Client: The target is a DUF7344 domain-containing protein from Natronosalvus.

Target sequence: MPEDEPAIDEEDYVETAPLLASDSFYRALVERPRRRVLYYLLEREECSVDELADVLAGWETTTETMVAPDRRRQHELSLVHRHLPLLSEAGLVAYDSESGEISLVTVPEPAKALVRRAIEVETA

Starting nanobody, numbered sequentially: QVKLQESGGGLVQPGGSLRLSCASSVPILPFFASGWYRQAPGKQRELVAGIKFPGKTNYADSVKGRFTISRDDAKNTVFLQMNSLTTEDTAVYYCNAGRYYSGELYEYWGQGTQVTVSS

Consultant: Every structure and binding outcome here comes from computation, not from experiment.

Client: What does the first step, P30W in CDR1 with Y101F in CDR3, do?

Consultant: Predicted affinity increases greatly, and both mutations are kept. Proline only rests against the target's Y40, whereas tryptophan also hydrogen-bonds to Y40 and E51. Binder position 101 grazes the target's D54 either way. A large ring with a polar group plausibly suits the Y40 site, though the two effects are not separated.

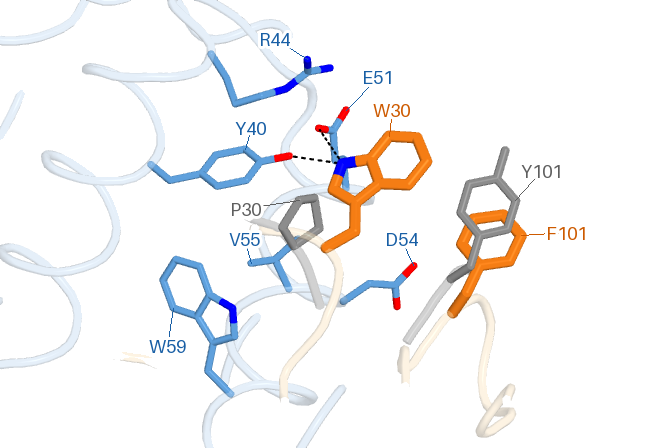
P30W and Y101F near target Y40, E51 and D54, with old side chains gray, new ones orange and target residues blue. Each close-up shows one of several predicted models, with close polar atoms joined by dashes; the text counts only contacts that most of the models share.

Client: What about P54A in CDR2, with the reversal F101Y?

Consultant: Predicted binding is much weaker than for the best design so far, so both are dropped. Alanine settles against the target's I119, but the neighboring binder residue F53 loses its packing on target Y39 and I119. New hydrogen bonds to Y39 apparently do not compensate. Rigid proline may help position F53, although the reversal could also matter.

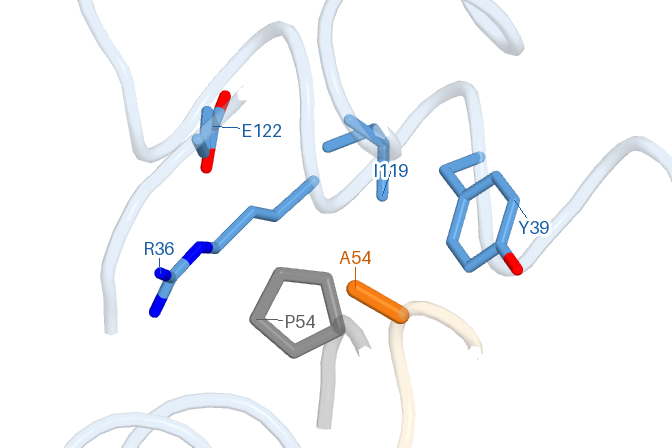
P54A beside target R36, Y39, I119 and E122.

Client: And G55T in CDR2 with G98L in CDR3?

Consultant: This step is predicted to stabilize the complex, and both carry forward. Neither glycine has a lasting target contact. Threonine supplies a side chain that reaches the target's E120, while leucine stays off the target. The added contact or stiffer loops could explain the gain.

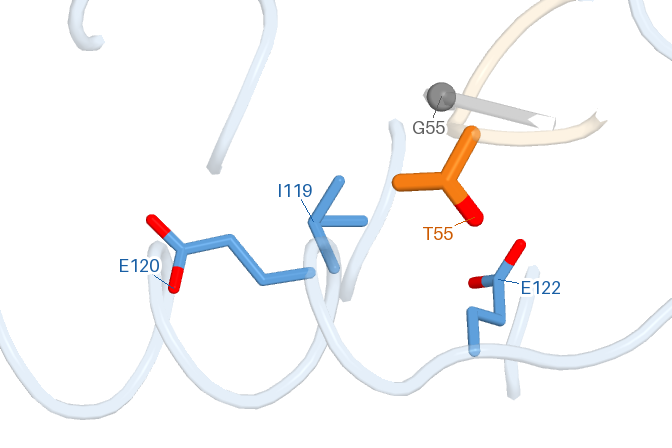
G55T with target I119, E120 and E122.

Client: How do I28V in CDR1 and E104L in CDR3 fare?

Consultant: Predicted affinity is about the same, so neither is adopted. Neither position engages the target steadily, before or after. The binder's K52 loses a hydrogen bond to the backbone of target T61, with no evident net cost.

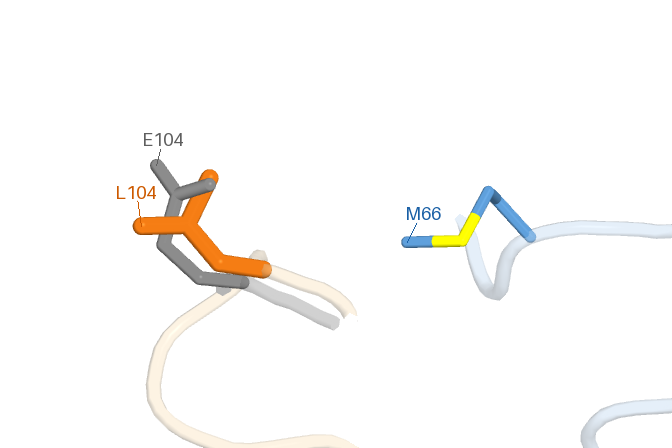
E104L and target M66.

Client: Suppose E104L is paired with its neighbor, L105E?

Consultant: Predicted binding is essentially unchanged, and the pair is set aside. Position 104 still makes no steady contact. The binder's L105 lies against target M66, whereas glutamate only brushes V67, which suggests that this hydrophobic contact is dispensable.

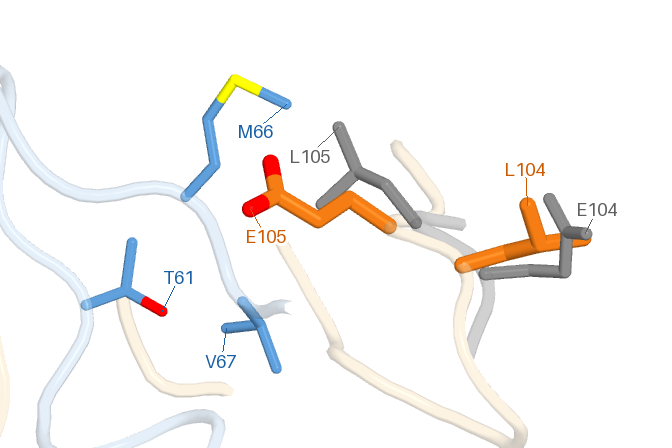
L105E and E104L near target T61, M66 and V67.

Client: What comes of P27Y and L29V in CDR1, plus F101R?

Consultant: Predicted affinity decreases, so none is kept. Binder position 27 still leans on target R44, and 101 still skims D54. The binder's L29 fits against target Y39, Y40, E43 and W59, but the shorter valine misses Y39. That lost reach is a plausible cause, though the other mutations may contribute.

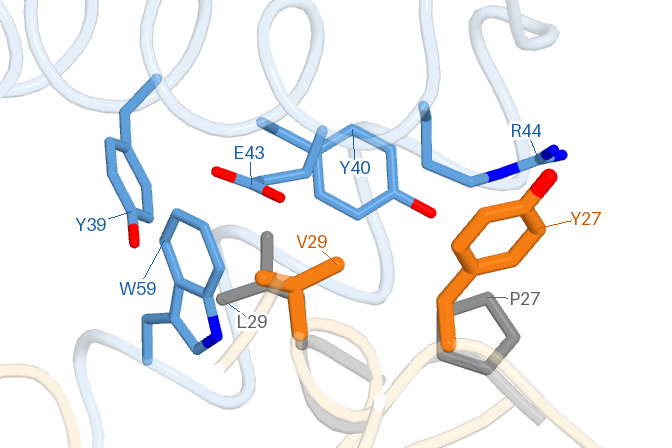
L29V and P27Y among target Y39, Y40, E43, R44 and W59.

Client: And P27E with F31S, both in CDR1?

Consultant: They are predicted to destabilize the complex severely and are discarded. Beforehand, P27 rests on target R44 and F31 just brushes target W59. The variant cannot be placed reliably, so its contacts are unknown. The proline and aromatic ring may support the loop's shape.

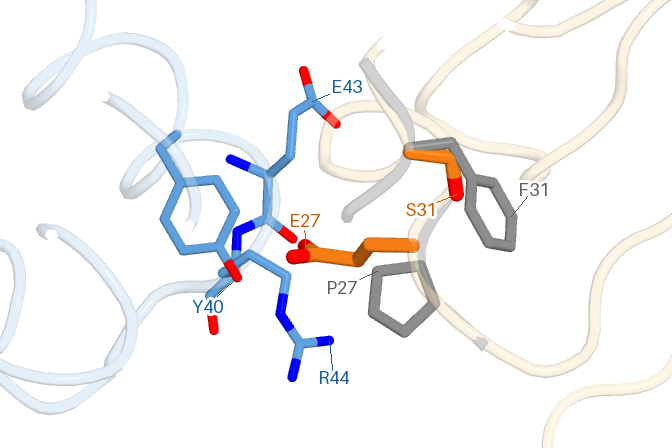
P27E and F31S, laid onto the earlier design's pose, near target Y40, E43 and R44.

Client: What happens with Y100F and F101G in CDR3?

Consultant: Predicted binding is weaker, and the best design so far stands. Phenylalanine keeps tyrosine's contacts with target D54, A57, G58, V67 and R72, and position 101 remains marginal, so the contacts do not explain the loss. The missing hydroxyl or glycine's flexibility might.

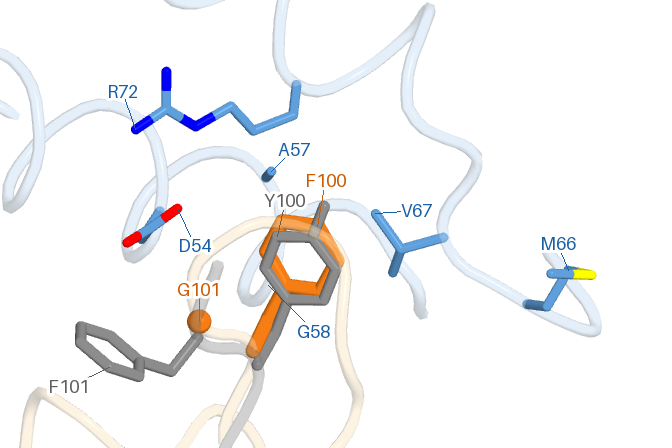
Y100F and F101G with target D54, A57, G58, V67 and R72.

Client: How about A33Q in CDR1, with G103Y and L105E in CDR3?

Consultant: Predicted affinity is higher, and all three are retained. Where glycine has no steady contact, tyrosine lies against the target's P69 and R72, both good partners for an aromatic ring. Binder position 33 stays off the target, and 105 trades its packing on target M66 for glancing contacts. Y103 is the likeliest contributor, but no variant isolates it.

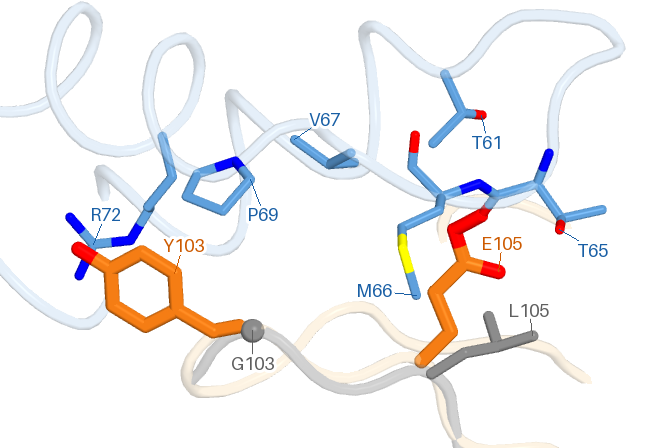
L105E and G103Y near target M66, V67, P69 and R72.

Client: What does F53L in CDR2 do alongside F101Q and Y103R?

Consultant: Predicted affinity decreases sharply, so these are dropped. The binder's F53 spans target R36, Y39 and W59, while leucine reaches only W59. Arginine at 103 keeps target P69 but loses R72, perhaps through charge repulsion, and 101 remains peripheral. The binder's L29 also loses its hold on Y39 and W59, suggesting that the disruption spreads to CDR1.

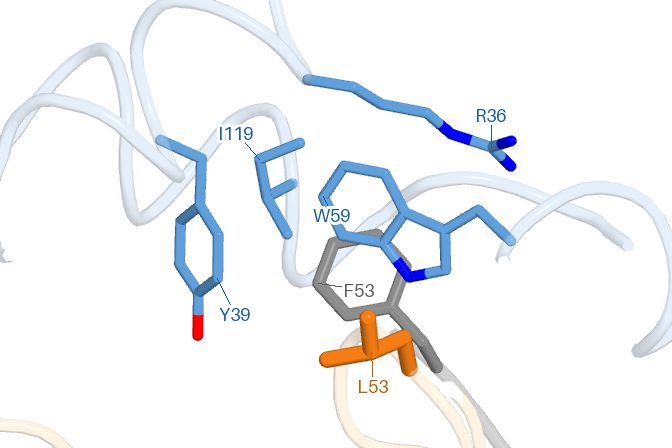
F53L beside target R36, Y39, W59 and I119.

Client: And F32D in CDR1 with F101L?

Consultant: Predicted binding is far weaker, and neither stays. The binder's F32 covers target G58, W59 and T61, whereas F101 hardly meets the target. No dependable pose emerges for the variant, but putting a charge where a nonpolar ring sits is probably costly.

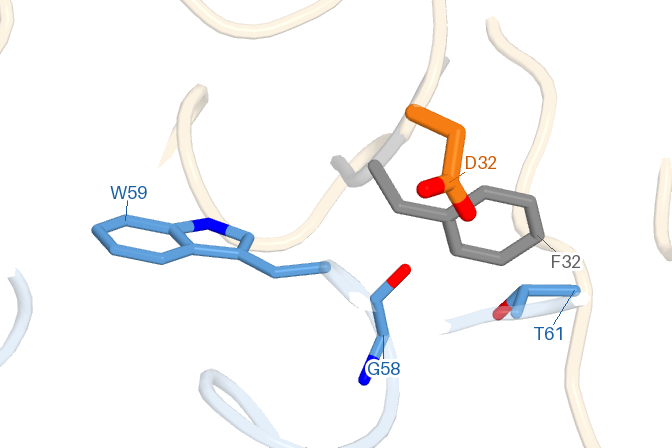
F32D with target G58, W59 and T61.

Client: What about W30N and F32E, both in CDR1?

Consultant: This pair is predicted to destabilize the complex greatly and is left out. Asparagine keeps a hydrogen bond to target Y40 but loses tryptophan's packing there and its bond to E51. Glutamate retains only target G58, giving up W59 and T61. Smaller polar side chains seem unable to replace these broad rings.

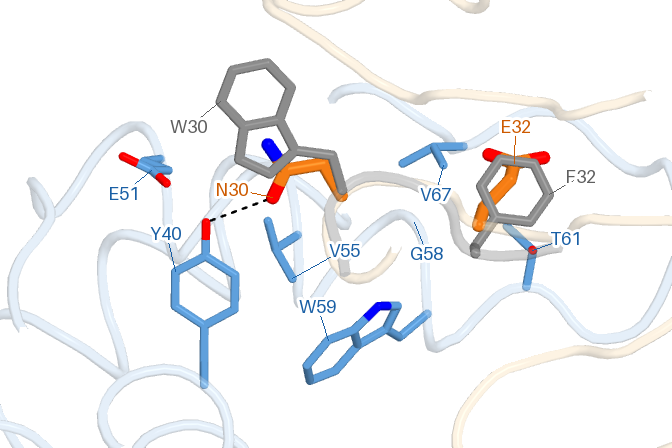
W30N and F32E near target Y40, E51, G58, W59 and T61.

Client: How does F32Q fare with Y100R and S102G in CDR3?

Consultant: Predicted affinity is much lower, so none carries forward. Glutamine holds only target G58. Arginine gives up tyrosine's wide footprint, merely grazing target G58 and T63, and position 102 loses its backbone hydrogen bond to target D54. The pose also shifts, making the loss hard to assign to one mutation.

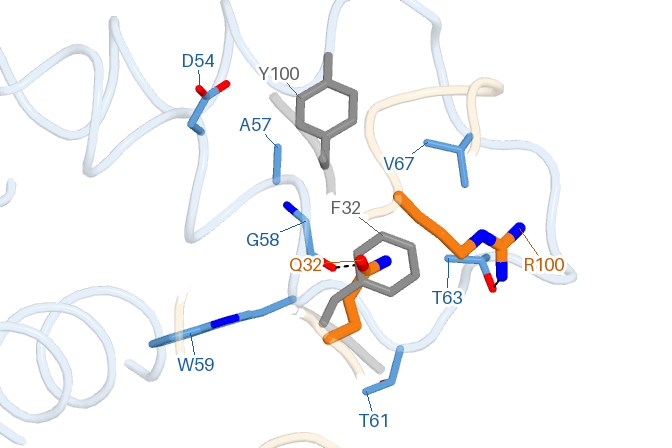
Y100R and F32Q among target D54, G58, W59, T63 and V67.

Client: What of a mutation in each loop: F31I, P54S and Y100F?

Consultant: Much weaker predicted binding rules this step out. In the best design so far, F31 skims target W59, P54 rests on E122, and Y100 covers the patch around A57. The variant's placement is too uncertain for contacts to explain the result. Both steps that replace P54 fare badly, hinting at a structural role, but neither changes it alone.

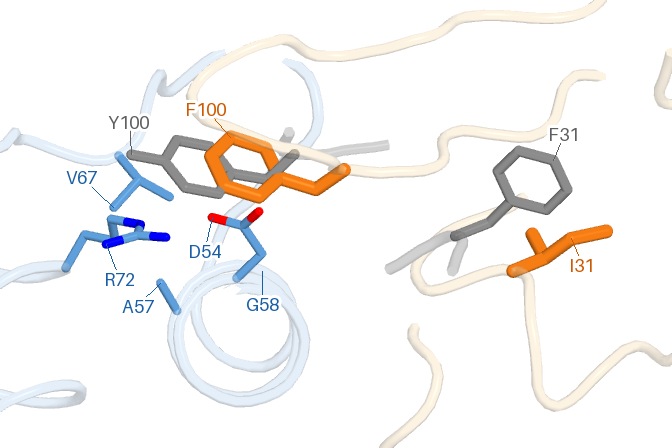
Y100F and F31I with target D54, A57, G58, V67 and R72.

Client: And L29W, W30L and F53Q?

Consultant: Predicted affinity decreases steeply, and these are not kept. The three existing residues together engage target R36, Y39, Y40, E43, E51 and W59. The variant has no trustworthy pose, so crowding at binder position 29 and lost aromatic surface at 30 and 53 are only possible explanations.

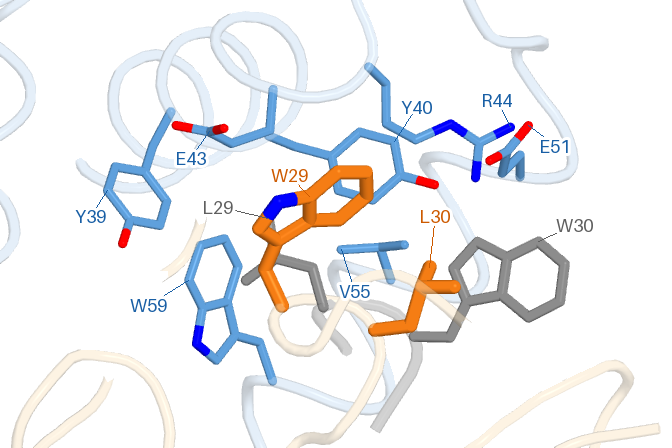
L29W and W30L near target Y39, Y40, E43, E51 and W59.

Client: Which design is best overall?

Consultant: The one carrying P30W, A33Q, G55T, G98L, Y101F, G103Y and L105E. Its predicted binding is far stronger than the starting nanobody's, and its interface is modelled with confidence.

Final sequence: QVKLQESGGGLVQPGGSLRLSCASSVPILWFFQSGWYRQAPGKQRELVAGIKFPTKTNYADSVKGRFTISRDDAKNTVFLQMNSLTTEDTAVYYCNALRYFSYEEYEYWGQGTQVTVSS

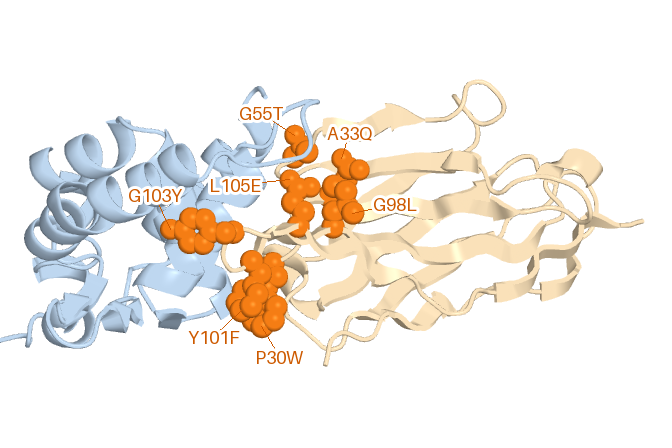
The whole final complex, with the target pale blue, the binder pale orange and side chains that differ from the start as orange spheres.

Client: So what does this target want from a binder?

Consultant: The predictions favor hydrophobic and aromatic side chains laid against its helices, although every step combines mutations, so individual roles are inferred. In CDR1, that means leucine at 29 against target Y39, Y40 and W59, tryptophan at 30 bonding to Y40 and E51, and phenylalanine at 32 over G58 and W59.

In CDR2, they favor phenylalanine at 53 against target R36, Y39 and W59, with proline at 54 and perhaps threonine at 55. In CDR3, they favor tyrosines at 100 and 103, both meeting target R72, and a backbone hydrogen bond from 102 to target D54. Binder positions 28, 104 and 105 appear tolerant.

They disfavor shortening L29, replacing the prolines at 27 and 54, and exchanging the interface rings for smaller, polar or charged side chains, most consistently at F32.